Client: A loop phenylalanine sits amid this binding site. What protein does it belong to?

Consultant: A TIGR03086 family protein from Actinomycetes, the target for an 88-residue minibinder. All structures and outcomes here are computed predictions, not laboratory measurements.

Client: The target sequence is: MNDTDNALLTYFDAAARGFGDRLRQVPATHWESPTPCTEWNVRQLVNHMIQGSRTYVALLRGGSSGEFMANLNQHALDGDPVAAHQEAVAECRAAFHADGALDRIVDYPFGPVPGRQLLGLYVVDAVVHTWDLARAVQLDERLDPDTVRWVLDNFRWIYANVSESPISDSAEYYGPPTTAPSGPTSPQNRLLHAMGRTP

The starting binder is: EVLIRLESKRGFRFEVVREDGELVVKVYNKDNKLKSQFPVKDFLPDFPDDESNEALTEAIIQKLKDLYLFVMGSSEDLKVSVLGSVKQ

Computed backbone of the complex, before any changes:
């Protein structure tokens, strides 16, 4: 595995760890709390992260867009959600690490993409939903700054087949951009505003 | 011949059409380029043949909304148009 591919797996690990760290701190009383992702409460957001990585594994193993669609909202939280997330992350990491996986063209529903692009999509999703979870249950909202910078620098190719818009036209990714507060905006707040959040 | 359309202000859309007797979802980007397509049976393989047109229509729409939410994370801006019958 070359240095560029090792860097991708490093960002995968950082993004998964950030979400896992917050997941371990979710109080029992907050699983039905709303999140900044207005369609999902905490339970649904956590289920999305676990099941989402499983659908990526299926694509990497030759699964179809239709199978992806069939499995999106499958229930993933029958037991310990921390263990379920750890297991799903481990399986997903192994699938990306497998020979040829990052170059394999998968049948993503918005168009065929190489496995490395799917890994990038995971990183962005995990980083943004880490903030959603942290806000929802009043945990540490600070995201890993190296991962945030990497997402901002690589956003265009990560979303190329999903959208042909640059990050400055971010309404196409997570919702309409929100208006930034006055003055210079941190990299984290730039990412969150671009994803339709109000930090 | 578009039977169902879901489109967002973000410039992509889903269209459900009939091709060779089968329902197919087509995914277009903002420049009207076809990016992907897949049969409805791939994601609703066990949908009963004796269900109403309305029940099948709602199931297809819900699955496409689920995909949209999965990828886009938080949008209520999908416009849904039912333009024809999905049962013959």
């Amino acid at each position: 595995m070359n240095d560029t591919d090792n860097a991708l797996l490093t960002y995968f690990d950082a993004a998964a760890r950030g979400f896992g760290d917050r997941l371990r701190q979710v109080p029992a009383t907050h699983w039905e709390s709303p999140t900044p992702c207005t369609e999902w409460n905490v339970r649904q957001l956590v289920n999305h992260m676990i099941q989402g990585s499983r659908t990526y594994v299926a694509l990497l193993r030759g699964g179809s867009s239709g199978e992806f669609m069939a499995n999106l909202n499958q229930h993933a939280l029958d037991g310990d959600p921390v263990a379920a997330h750890q297991e799903a992350v481990a399986e997903c990491r192994a699938a990306f690490h497998a020979d040829g996986a990052l170059d394999r063209i998968v049948d993503y529903p918005f168009g065929p993409v190489p496995g490395r692009q799917l890994l990038g999509l995971y990183v962005v999703d995990a980083v943004v939903h880490t903030w959603d979870l942290a806000r929802a249950v009043q945990l540490d909202e600070r995201l890993d700054p190296d991962t945030v910078r990497w997402v901002l620098d690589n956003f265009r190719w990560i979303y190329a087949n999903v959208s042909e818009s640059p990050i400055s036209d971010s309404a196409e990714y997570y919702g309409p951009p929100t208006t930034a507060p006055s003055g210079p905006t941190s990299p984290q707040n730039r990412l969150l505003h671009a994803m339709g959040r109000t930090p | 011949e578009v039977l169902i359309r879901l489109e967002s202000k973000r410039g992509f859309r889903f269209e459900v059409v009939r091709e060779d007797g089968e329902l197919v979802v087509k995914v277009y980007n903002k420049d009207n380029k076809l990016k992907s397509q897949f049969p409805v049976k791939d994601f609703l393989p066990d949908f009963p043949d004796d269900e109403s047109n309305e029940a099948l229509t709602e199931a297809i729409i819900q699955k496409l909304k689920d995909l949209y939410l999965f990828v886009m994370g938080s949008s209520e801006d999908l416009k849904v148009s039912v333009l024809g019958s999905v049962k013959q």

The first round is p.Val71Pro, in the binder's first helix. How does it fare?

Consultant: It is favored by the calculation and becomes the baseline. Valine rests against target Phe110, that loop phenylalanine. Proline keeps this contact and adds target Pro166, so its compact ring may fit better between the loops.

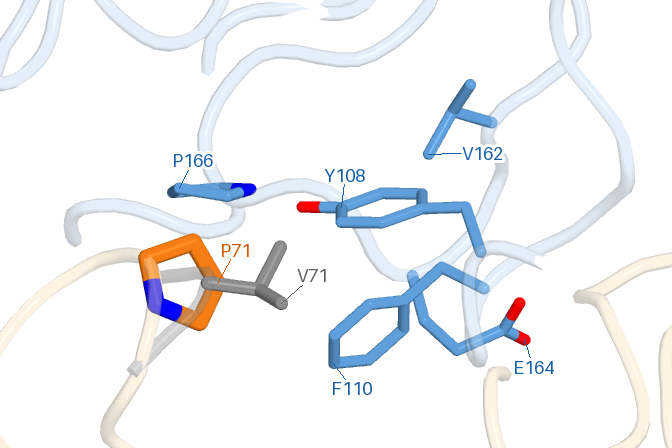
Substitution p.Val71Pro near target Phe110 and Pro166, with the old side chain gray, the new one orange and target residues blue. In every panel, a dashed line is a polar contact in that particular model; the text counts only contacts that most of the models share.

Client: What about p.Ser36Ile, on the fourth strand?

Consultant: It is strongly disfavored. Serine hydrogen-bonds to the backbone of target Pro109, which an isoleucine side chain cannot do. That may be the cause, but the variant has no reliable modelled placement to inspect.

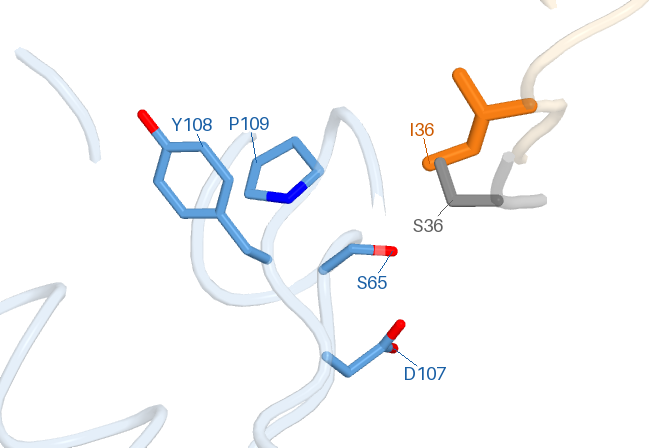
Substitution p.Ser36Ile near target Tyr108 and Pro109.

Client: And p.Pro71Ile?

Consultant: The calculation disfavors it, so proline stays. Isoleucine touches target Tyr108, Phe110 and Tyr159, with a backbone hydrogen bond to the last, but gives up Pro166. Binder Lys35 also loses its hold on target Gly111 and Asn161, and these losses may outweigh the gains.

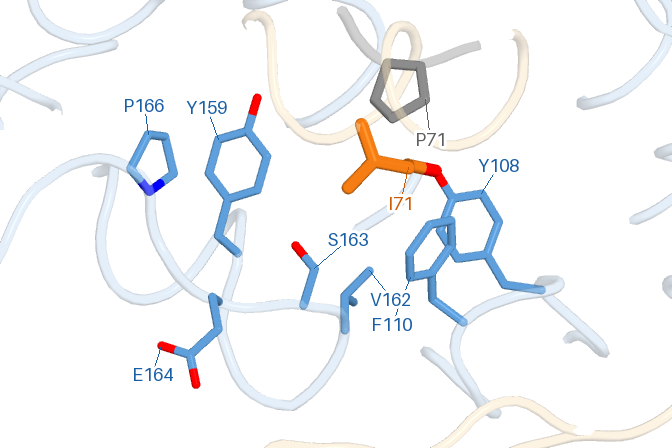
Substitution p.Pro71Ile near target Tyr108, Phe110 and Tyr159.

Client: Next door in the helix, what does p.Met72Phe do?

Consultant: It is disfavored. Methionine lies against target Tyr173 and Tyr174; phenylalanine trades Tyr174 for Phe110, and binder Asp66 loses its hydrogen bond to target Asn73. The rigid ring perhaps shifts the helix.

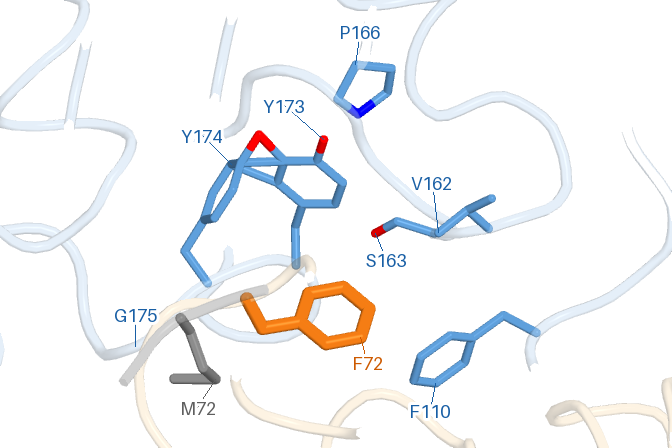
Substitution p.Met72Phe near target Phe110, Tyr173 and Tyr174.

Client: How about p.Leu67Lys, in the same helix?

Consultant: The calculation strongly disfavors it. Leucine nestles among target Phe68, Met69, Leu72, Pro109 and Phe110. Lysine yields no dependable arrangement of the complex, plausibly because burying a charge in that oily patch is costly.

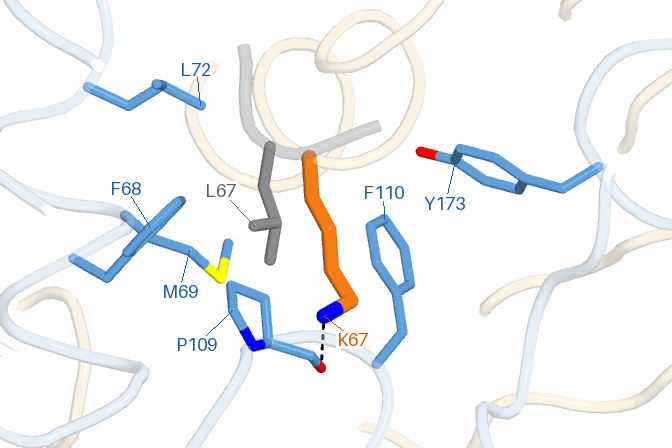
Substitution p.Leu67Lys near target Phe68, Met69 and Phe110.

Client: What comes of the loop substitution p.Asp42His?

Consultant: It is heavily disfavored. Both residues touch target Gly66, so the local contacts don't explain why. Farther off, binder Lys35 parts from target Gly111 and Asn161.

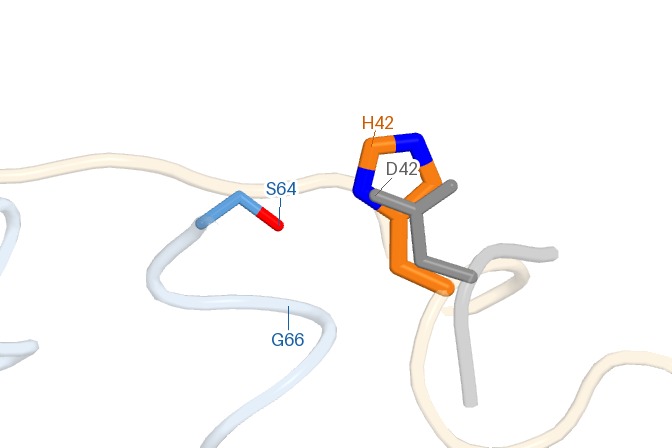
Substitution p.Asp42His near target Ser64 and Gly66.

Client: Back in the helix, what about p.Phe70Ser?

Consultant: This round is disfavored. Phenylalanine fills a pocket lined by target His48, Gly52, Tyr56, Phe68 and Leu72. Serine hydrogen-bonds to target His48 and, through its backbone, His129, but probably leaves too much of the pocket empty.

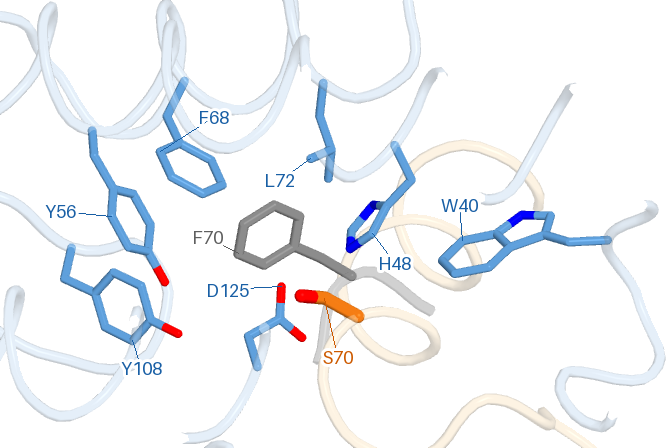
Substitution p.Phe70Ser near target His48, Tyr56 and Phe68.

Client: And p.Leu67Tyr?

Consultant: It is disfavored by a wide margin. Tyrosine gains a hydrogen bond to the backbone of target Phe110 but loses leucine's contacts with target Phe68 and Leu72. The flat ring seems to match the patch poorly.

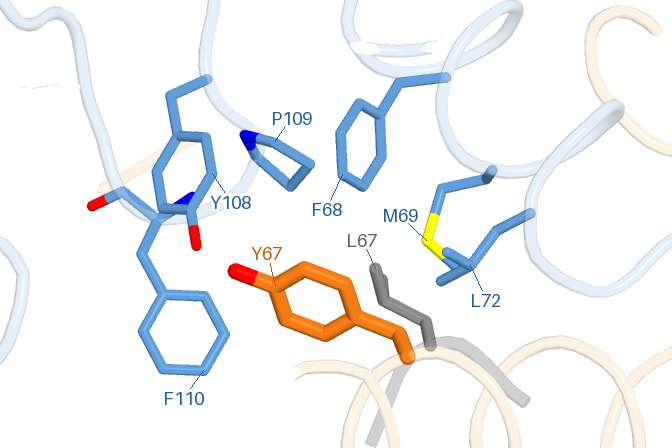
Substitution p.Leu67Tyr near target Phe68, Leu72 and Phe110.

Client: What happens with p.Leu67Arg?

Consultant: The calculation strongly disfavors that too. Arginine keeps leucine's neighbors, adding a hydrogen bond to target Tyr108 and a salt bridge to target Glu164. Those bonds presumably cannot repay the cost of pulling a charged group from water into hydrophobic surroundings.

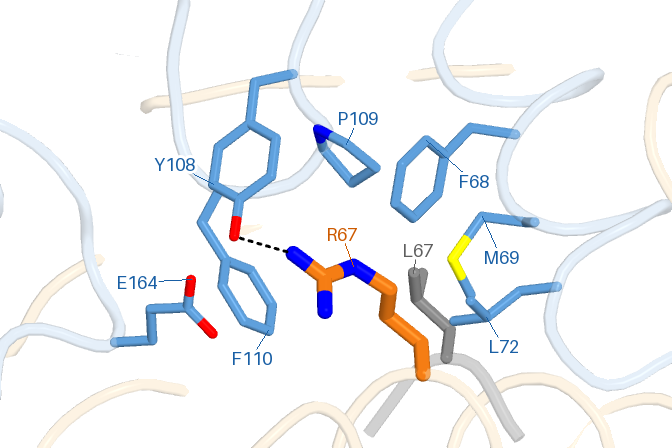
Substitution p.Leu67Arg near target Tyr108, Phe110 and Glu164.

Client: The next round pairs p.Phe12Ala, on the second strand, with p.Leu69Lys, in the helix. What is the result?

Consultant: The pair is favored, and both join Pro71 in the baseline. Alanine touches target Ser163 in place of phenylalanine's Phe110, Glu164 and Tyr173. Lysine keeps leucine's contact with target Glu39 and adds a salt bridge to it. Charge pairing or reduced crowding could help, but neither substitution can be credited alone.

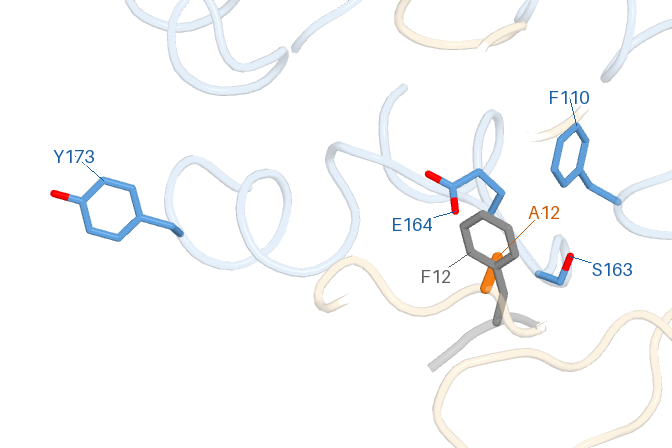
Substitution p.Phe12Ala near target Phe110, Ser163 and Glu164.

Client: What about p.Leu64Tyr, also in the helix?

Consultant: The calculation is essentially indifferent, so leucine stays. It only grazes target Met69, and tyrosine merely brushes Met69 and Phe110, suggesting a peripheral position.

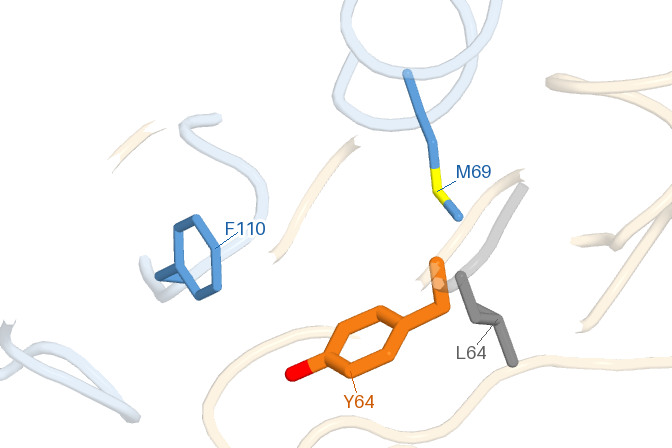
Substitution p.Leu64Tyr near target Met69 and Phe110.

Client: How does p.Pro71His compare?

Consultant: It is favored and enters the baseline. Proline at this stage touches target Phe110 and Glu164. Histidine sits against target Tyr108, Phe110 and Tyr159, hydrogen-bonding to Tyr108 and the Glu164 backbone. Binder Ser8 and Arg10 also gain hydrogen bonds along the Glu164 loop. Isoleucine reaches the same aromatics on an earlier baseline, so histidine's polar ring may be what matters.

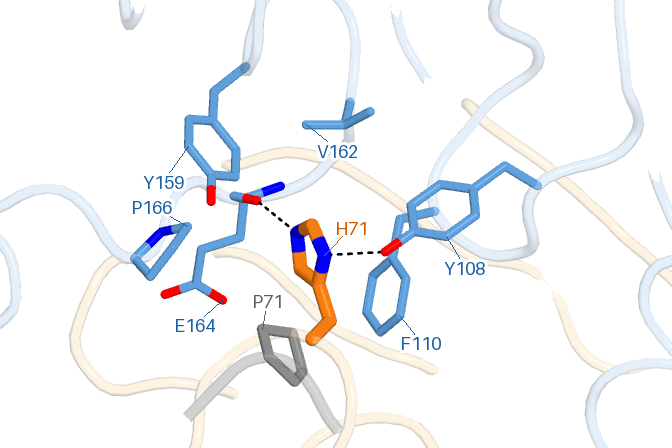
Substitution p.Pro71His near target Tyr108, Phe110, Tyr159 and Glu164.

Client: And p.Phe70Arg together with p.Met72Tyr?

Consultant: The calculation disfavors the combination. Arginine hydrogen-bonds within phenylalanine's pocket and forms a salt bridge with target Asp125, but loses target Phe68. Tyrosine exchanges methionine's packing along target Glu164, Ser165 and Pro166 for hydrogen bonds to Ser163 and the Glu164 backbone. Binder Ser8 and Arg10 lose their bonds to that loop. Either substitution could be responsible.

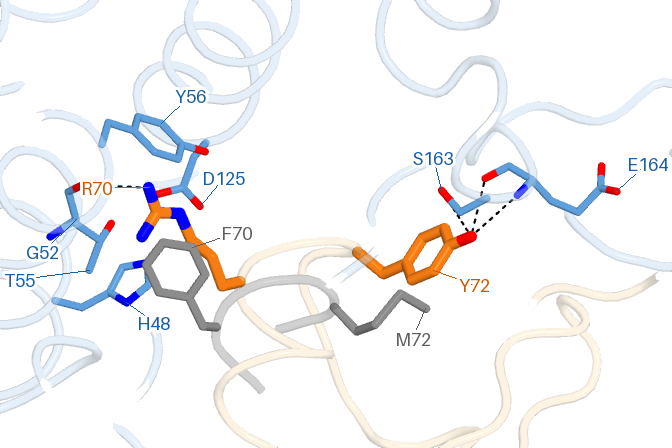
Substitutions p.Phe70Arg and p.Met72Tyr near target Tyr56, Asp125 and Ser163.

Client: What does p.Arg10Leu do, in a binder loop?

Consultant: It is disfavored. Arginine hydrogen-bonds to the backbone of target Ser165 and Ile167, whereas leucine hardly reaches target Glu164. Its hydrocarbon side chain cannot replace those bonds, which likely explains the drop.

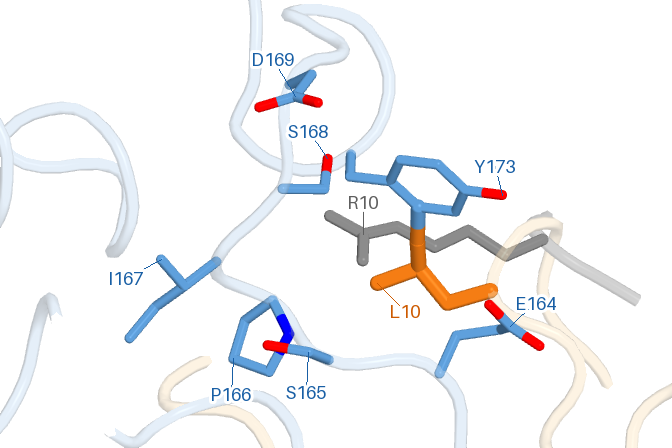
Substitution p.Arg10Leu near target Glu164, Ser165 and Ile167.

Client: What about p.Lys69Ile with p.His71Pro?

Consultant: Together they are disfavored, and the baseline stands. Isoleucine still touches target Glu39 and Trp40 but forfeits the salt bridge. Proline loses target Tyr108, Tyr159 and the bond to the Glu164 backbone. This agrees with the earlier preference for histidine, though lysine's own share remains unclear.

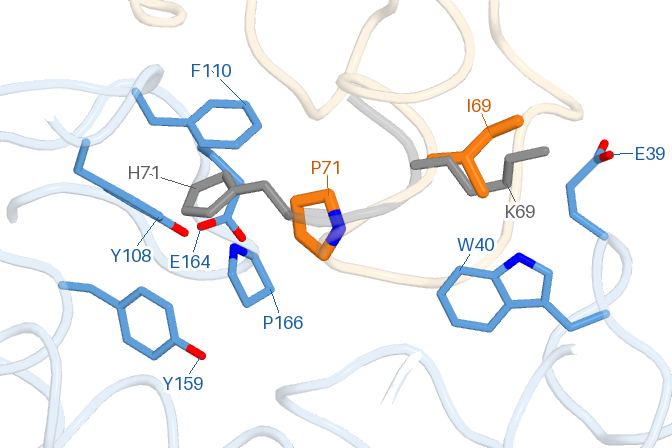
Substitutions p.Lys69Ile and p.His71Pro near target Glu39, Trp40, Tyr108 and Phe110.

Client: Which design ranks highest overall?

Consultant: The one carrying p.Phe12Ala, p.Leu69Lys and p.Val71His. It is strongly favored over the start, and its interface is predicted with confidence: EVLIRLESKRGARFEVVREDGELVVKVYNKDNKLKSQFPVKDFLPDFPDDESNEALTEAIIQKLKDLYKFHMGSSEDLKVSVLGSVKQ

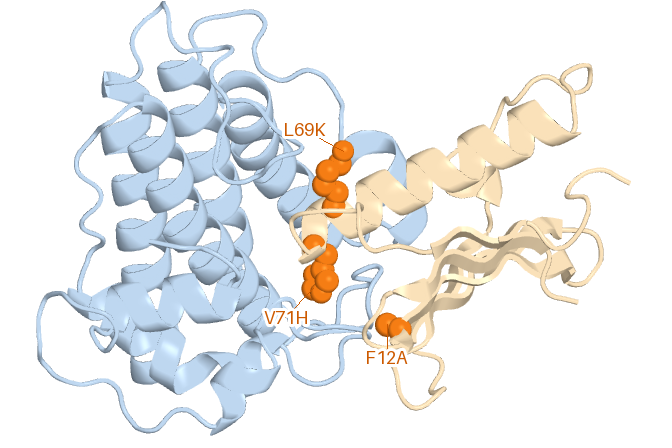
The final complex, target pale blue and binder pale orange, with side chains that differ from the start as orange spheres.

Client: So what does this target want from a binder?

Consultant: The predictions favor a helix with hydrophobic anchors: Leu67 in the patch around target Met69 and Phe110, and Phe70 in the pocket by target His48 and Tyr56. Beside them they prefer His71, a hydrogen-bonding ring facing target Tyr108, and flexible Met72.

Around that core, they favor binder Ser36 and Arg10 bonding to the target's loop backbones, and Asp42 over histidine for unclear reasons. Small Ala12 and positive Lys69, the latter facing target Glu39, are supported as a pair.

They disfavor positive charge or tyrosine at binder position 67, shrinking 70 to serine, phenylalanine at 72, and branched hydrophobic side chains at 10 or 36. In these models, extra polar bonds do not make up for replacing a well-fitted hydrophobic anchor.